A binder to this DUF306 domain-containing protein from Novosphingobium faces a mixed surface, where strands bearing both charged and aliphatic side chains adjoin loops of small, polar and nonpolar residues. The chemical problem is to cover the nonpolar groups without depriving the polar ones of partners.

Target: MLLRSALILALSLGAASCGTGPKADVQLKGSAWRFALIDGKRPSTDAASIIFLGSKIRVQIGCNLMEGKWSMQDDRLVAAALSQSEIPCNNPVWGQEKAVTALLVATPRLAVDENRMIIQSSGHTAELVRDLQAAK

Starting nanobody: QVQLVESGGGLVQAGGSLRLSCTASGRTLDDYDVAWFRQAPGKEREFLATVRWIGGSTYYMDSVKGRFTISRDKGKNTVYLQMDSLKPEDTAVYYCTARTVTGVKFAYWGQGTQVTVSS

Co-folded model of the target and the binder:
């Protein structure tokens, strides 16, 4: 199985060591994150975010909100029961919303430390930074 | 739960400005995403701008970006839409709407305020 090989790929993003940090679900509960990159490009708005609110995940890239239930299975984010609004947005924000939807439904790998998060599938990658001021 | 009342609409010349207000009662807007939509006669309701409850961040449609500014006054439990450089195609009924942290749809709507931009 090559799941640990994908975790080693995430080490190119500055992670210090594998397997010694706190579990991701402990670091995610009650946290808020801003997107820094979506498929290597900056989000079209500074406001693109993920919020882990209890058992809920809320994702907003542009004018639409996506919400579901989150859990971690090993190093993979499982986002179940996703629903989303369908307001027409500006291009290219709409393309980025679709990319993040595809990422989340693909049961992506998630690597997280105190301030940074990488979410990766075979087709999409997102990098996020913790937003300490958005958390209530 | 929350009730929204828009005000500040009216008749204005092209190139002019108006500020719309959306005042809430029943609950504070601190825990709501608030948005402005508009609807011209015979057209579908159109999203314009939102201010989010987390972080106070904003998002604008390209048709109004740079001309319209959404803002929040927490002390007055009010969200504003400052509309500058108005055009005749901005003529519509403007609606304030809100959603909470539950669900993805805007569930609370005001009755609307008319904006008419004359050429």
């Amino acid at each position: 199985m090559l799941l640990r090989s994908a975790l080693i790929l995430a080490l190119s993003l500055g992670a210090a060591s594998c397997g010694t940090g706190p579990k991701a679900d402990v670091q995610l509960k009650g946290s808020a994150w801003r997107f820094a990159l979506i498929d290597g490009k900056r989000p079209s708005t500074d406001a693109a975010s993920i919020i882990f609110l209890g058992s809920k995940i809320r994702v907003q890239i542009g004018c639409n909100l996506m919400e579901g239930k989150w859990s971690m299975q090993d190093d993979r984010l499982v986002a179940a029961a996703l629903s989303q609004s369908e307001i027409p947005c500006n291009n290219p924000v709409w393309g980025q919303e679709k990319a993040v939807t595809a990422l989340l439904v693909a049961t992506p790998r998630l690597a997280v430390d105190e301030n940074r998060m990488i979410i990766q599938s075979s087709g999409h990658t997102a990098e996020l930074v913790r937003d300490l001021q958005a958390a209530k | 739960q929350v009730q929204l009342v828009e005000s500040g609409g009216g008749l204005v010349q092209a190139g002019g400005s108006l500020r719309l207000s959306c005042t809430a009662s029943g609950r504070t807007l601190d825990d709501y995403d608030v948005a402005w939509f508009r609807q011209a006669p015979g057209k579908e309701r159109e999203f314009l701008a939102t201010v989010r409850w987390i972080g106070g961040s904003t998002y604008y449609m390209d048709s109004v970006k740079g001309r319209f500014t959404i803002s929040r006054d927490k002390g007055k439990n009010t969200v504003y839409l400052q509309m500058d450089s108005l055009k005749p195609e901005d003529t519509a009924v403007y609606y304030c709407t809100a959603r909470t942290v539950t669900g993805v749809k805007f569930a609370y709507w005001g009755q609307g305020t008319q904006v008419t931009v004359s050429s």

Numbering runs sequentially along each chain rather than by an antibody scheme. All structures and binding changes here come from computation, not experiment. Each design modifies the reference, the best nanobody so far, and is compared with it.

## Design 1: positions 54 and 100

I54M + T100Y changes CDR2's Ile54, which rests against target Ile51 and Ala134, and CDR3's Thr100, which grazes target Arg58. The pair is predicted to diminish binding sharply. No reliable complex emerges, so the cause could be the flexible methionine, the bulky tyrosine or both.

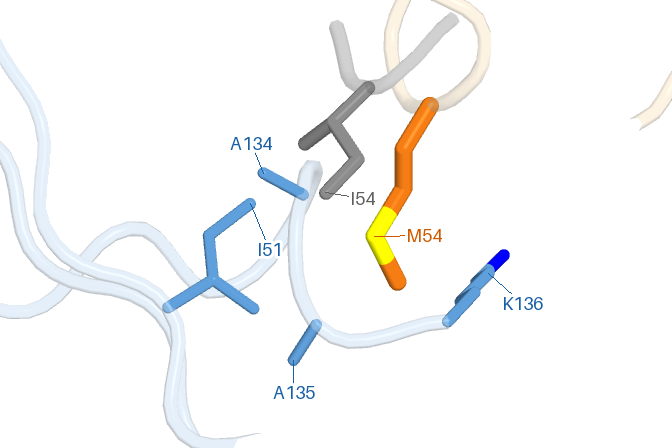
I54M with target Ile51, Ala134 and Lys136, showing the old side chain in gray, the new in orange and the target in blue. These views use one predicted model apiece and draw its polar contacts as dashes; a bond that most other predictions lack is treated as absent in the text.

## Design 2: positions 52 and 59

R52Q + Y59F alters CDR2. Arg52 hydrogen-bonds to target Gln60 and the Gly62 backbone. Tyr59 lies against target Thr45, Gly62, Cys63 and Val93 and hydrogen-bonds to Asn90.

The design scores above the start and becomes the reference. Gln52 packs against target Gln60 and bonds to the Ala47 backbone. Phe59 keeps the ring contacts, although several hydrogen bonds to target Asn90 disappear. Burying less charge and polarity may compensate, but neither substitution can be credited alone.

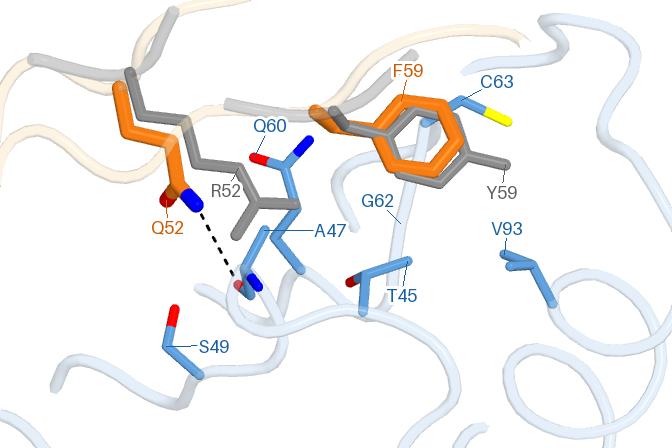
Y59F and R52Q with target Thr45, Ala47, Gln60, Gly62, Cys63 and Val93.

## Design 3: positions 59 and 104

F59Y + V104R restores the ring's hydroxyl and replaces CDR3's Val104, which nestles against target Leu65, Ser83, Gln84 and Ser85. This is predicted to be strongly deleterious, and the binding mode becomes uncertain. A long, charged arginine plausibly fits poorly where a compact valine sat.

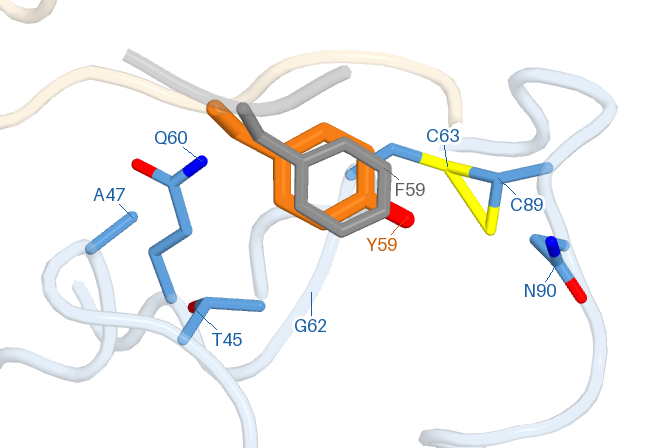
F59Y with target Thr45, Gly62, Cys63 and Asn90.

## Design 4: positions 57 and 59

S57I + F59Y enlarges CDR2's Ser57, which contacts target Ala47, and returns tyrosine to the patch around target Cys63. The combination is predicted to be neutral, and the reference stays. Ile57 still meets target Ala47, and Tyr59 packs without regaining its bonds to target Asn90. Tyrosine appears tolerable, which points toward Arg104 as the difficulty in design 3.

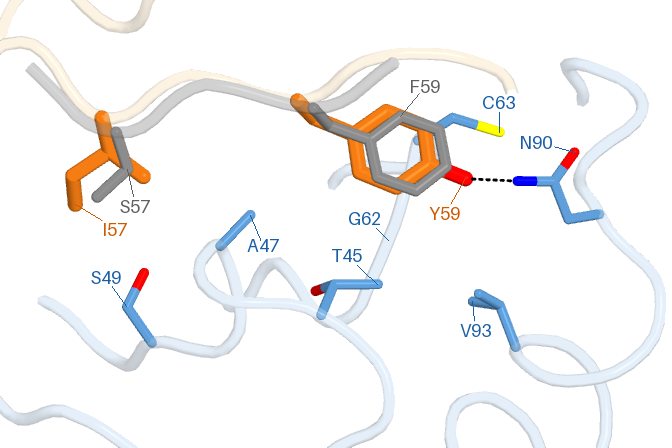
F59Y and S57I with target Thr45, Ala47, Gly62 and Cys63.

## Design 5: positions 55 and 103

G55D + G103V gives side chains to two loop glycines. Gly55 brushes target Ala134, while Gly103 lies near target Arg58, Leu65 and Glu67. The design scores below the reference. The nanobody docks differently, with Asp55 near target Ser122 and Val103 near target Thr101 and Val105. The original arrangement may need glycine's smallness or flexibility at one or both positions.

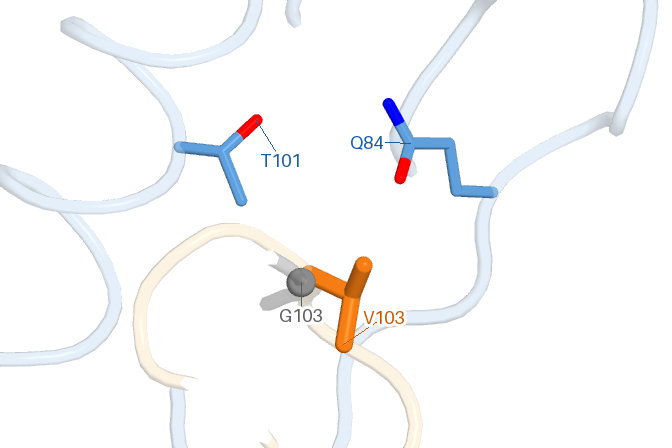
G103V with target Gln84 and Thr101, the old binder superimposed on the new pose.

## Design 6: positions 50 and 101

T50N + V101R replaces CDR2's Thr50, at the edge of target Gln60, and CDR3's Val101, whose backbone hydrogen-bonds to target Arg58.

Together they are predicted to boost binding, and both carry forward. Asn50 lightly contacts target Gln60, Gly62 and Cys63, and Arg101 skims target Arg58 and Glu67. The backbone bond is lost, as are binder Asp62's contacts with target Asn90. Attraction to target Glu67 is conceivable, but the contacts do not explain the gain.

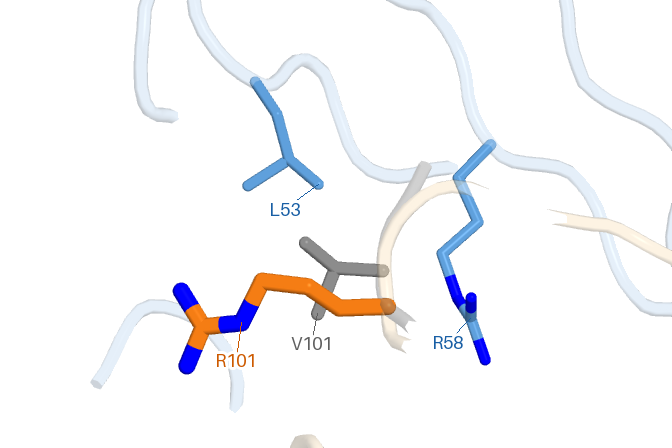
V101R with target Leu53 and Arg58.

## Design 7: positions 59 and 104

F59Y + V104W enlarges both the ring over target Cys63 and the side chain against target Leu65 and Ser83 through Ser85. Predicted binding is greatly diminished, with no dependable pose. Since Tyr59 is tolerated in design 4, the likelier cause is a tryptophan too large for valine's niche.

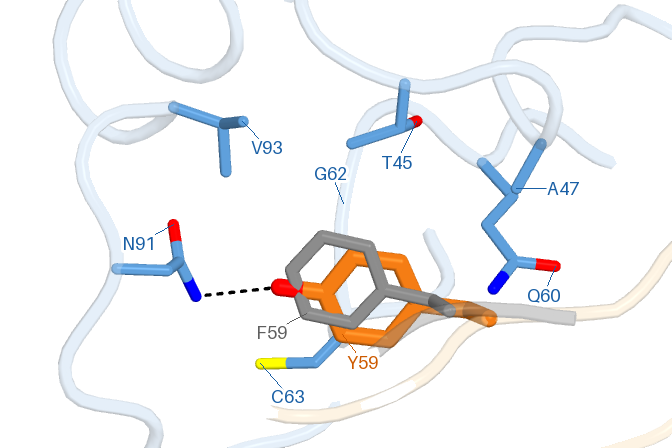
F59Y with target Thr45, Gly62, Cys63 and Val93.

## Design 8: positions 33 and 101

D33G + R101E removes CDR1's Asp33, which forms a salt bridge with target Arg58 in the reference, and reverses the charge of Arg101, near target Arg58 and Glu67. The result scores far below the reference. Gly33 has no persistent contact, Glu101 remains peripheral, and binder Phe106 loses target Ile87. The missing salt bridge probably matters, and repulsion from target Glu67 may contribute.

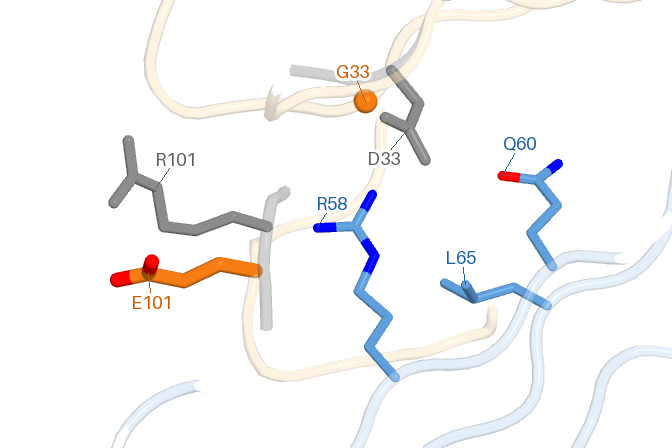
R101E and D33G with target Arg58, Gln60 and Leu65.

## Design 9: positions 54 and 99

I54E + R99V affects Ile54, against target Ile51, and CDR3's Arg99, which hydrogen-bonds to target Gln60 and lies along Leu65 despite the nearby positive Arg58. The pair is predicted to be highly deleterious, and no trustworthy pose results. Glutamate is a poor partner for isoleucine, and valine lacks arginine's reach, so either could be responsible.

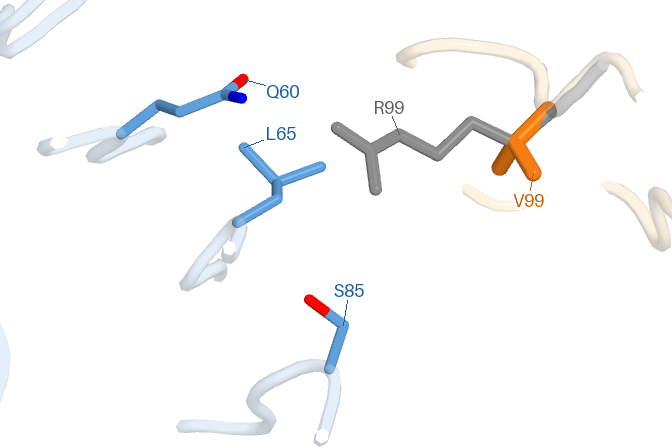
R99V with target Gln60, Leu65 and Ser85, the variant superimposed on the earlier pose.

## Design 10: positions 33 and 50

D33V + N50I puts nonpolar side chains in place of Asp33, the partner of target Arg58, and Asn50, beside target Gln60. The design scores far below the reference and cannot be placed reliably. As in design 8, the acidic group is gone, supporting its importance, although Ile50 could also crowd its neighbours.

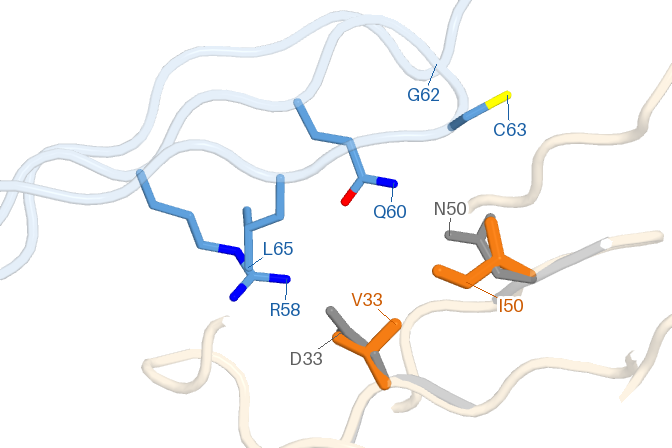
D33V and N50I with target Arg58, Gln60, Gly62 and Cys63, the variant superimposed on the earlier pose.

## Design 11: positions 52 and 54

Q52L + I54L exchanges Gln52, against target Gln60, and Ile54, against target Ile51. These substitutions are predicted to diminish binding severely, leaving the geometry unresolved. Leucine may be too nonpolar at 52 or differently shaped from what 54 requires.

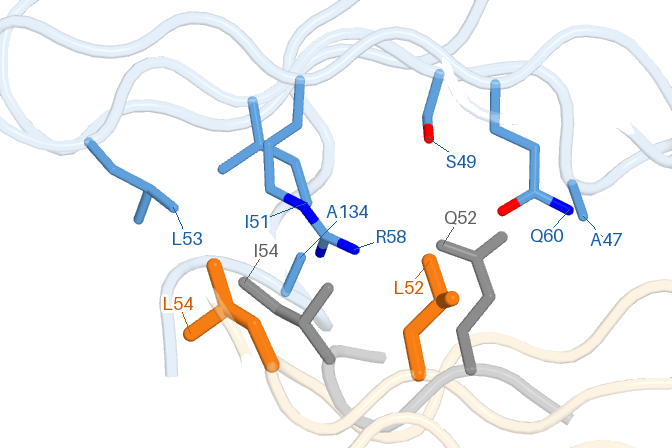
I54L and Q52L with target Ala47, Ile51, Gln60 and Ala134.

## Design 12: positions 103 and 104

G103A + V104I adds one carbon each to Gly103, near target Leu65 and Glu67, and Val104, against target Leu65 and Ser83 through Ser85. The change is predicted to be strongly deleterious and yields no convincing complex. This stretch of CDR3 apparently has little spare room, though the two effects cannot be separated.

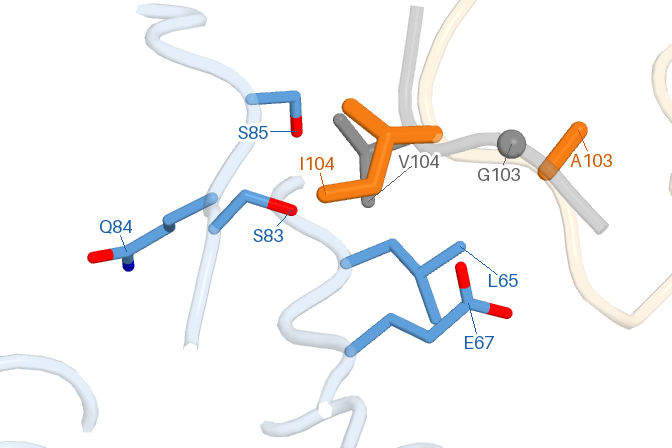
V104I and G103A with target Leu65, Glu67, Ser83, Gln84 and Ser85.

## Design 13: positions 59 and 103

F59D + G103N replaces the ring covering target Thr45, Gly62, Cys63, Cys89 and Val93, along with the glycine near target Glu67. It scores far below the reference, without a well-defined pose. Aspartate would bring charge to a largely nonpolar patch, while asparagine may crowd CDR3.

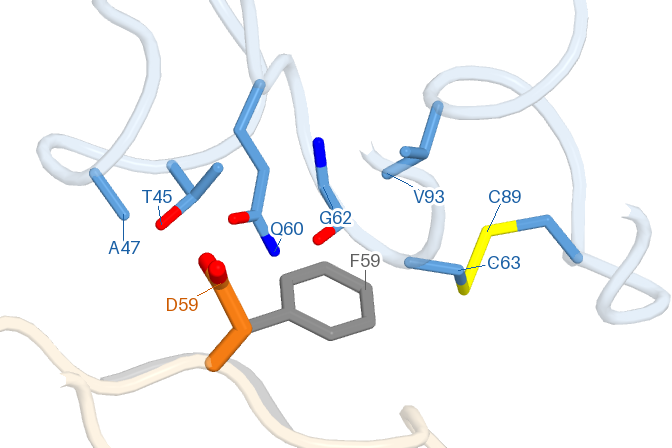
F59D with target Thr45, Cys63, Cys89 and Val93, the variant superimposed on the earlier pose.

## Design 14: positions 50 and 100

N50S + T100G shrinks Asn50, which grazes target Gln60, Gly62 and Cys63, and Thr100, which has no lasting target contact.

The pair is predicted to be beneficial and becomes the reference. Ser50 only brushes target Gln60, and Gly100 makes no steady contact. Further along the loop, however, binder Thr102 gains a hydrogen bond to target Lys56, and the Gly103 backbone gains one to target Glu67. The smaller residues may let CDR3 settle into a better position.

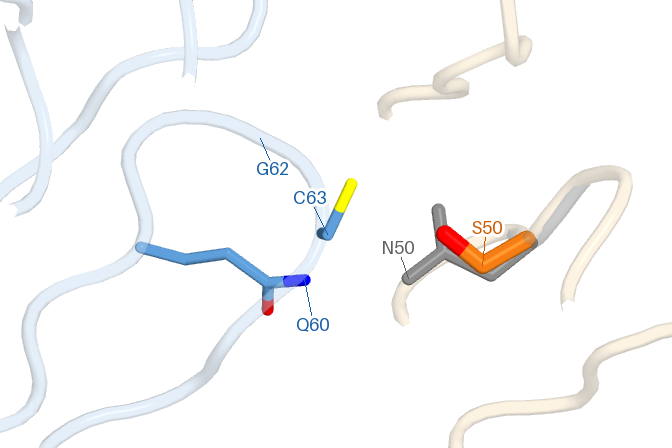
N50S with target Gln60, Gly62 and Cys63.

## Design 15: positions 59 and 101

F59E + R101W changes Phe59, over the patch around target Cys63, and Arg101, at the fringe of target Arg58 and Glu67. Predicted binding is drastically diminished, and no credible pose remains. As in design 13, an acid replaces the ring, probably a poor match, though tryptophan's bulk may contribute.

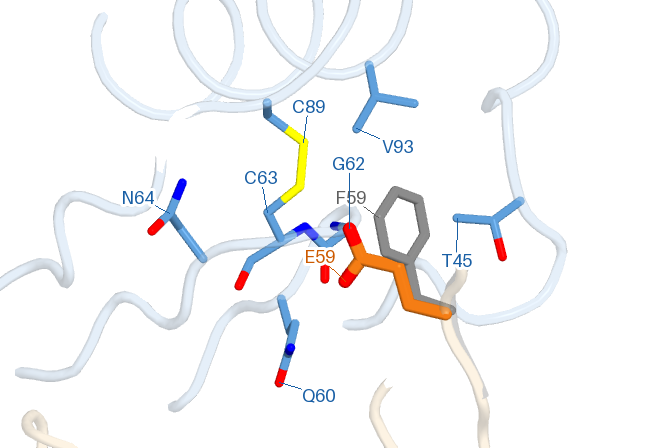
F59E with target Thr45, Cys63, Cys89 and Val93, the variant superimposed on the earlier pose.

## What this target wants

Design 14 is the best overall. It carries T50S + R52Q + Y59F + T100G + V101R, scores far above the start and has a confidently predicted interface.

Final nanobody: QVQLVESGGGLVQAGGSLRLSCTASGRTLDDYDVAWFRQAPGKEREFLASVQWIGGSTFYMDSVKGRFTISRDKGKNTVYLQMDSLKPEDTAVYYCTARGRTGVKFAYWGQGTQVTVSS

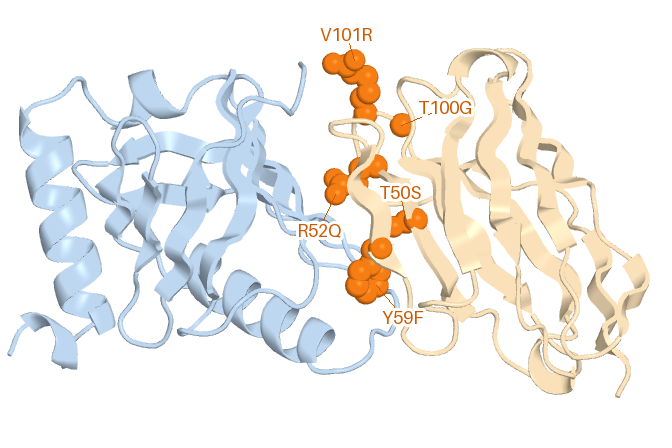
The final complex, with the target in pale blue, the binder in pale orange and side chains differing from the start as orange spheres.

The predictions favor an aromatic ring at binder position 59 over the target's Cys63 patch, a compact valine at 104 against target Leu65 and Ser83 through Ser85, and an acid at 33 opposite target Arg58. The binder also retains Ile54 against target Ile51, Gln52 beside target Gln60 and Arg99 along target Leu65. Its framework Phe37 and Phe47 join CDR3's Phe106 around target Ile87.

Small residues at binder positions 50, 100 and 103 accompany the best fit, in which CDR3 hydrogen-bonds to target Lys56 and Glu67. The predictions disfavor acids at 59, loss of Asp33, replacement of Ile54 and added bulk at 103 or 104. Because every substitution is tested with a partner, these preferences remain inferences, strongest where several designs agree.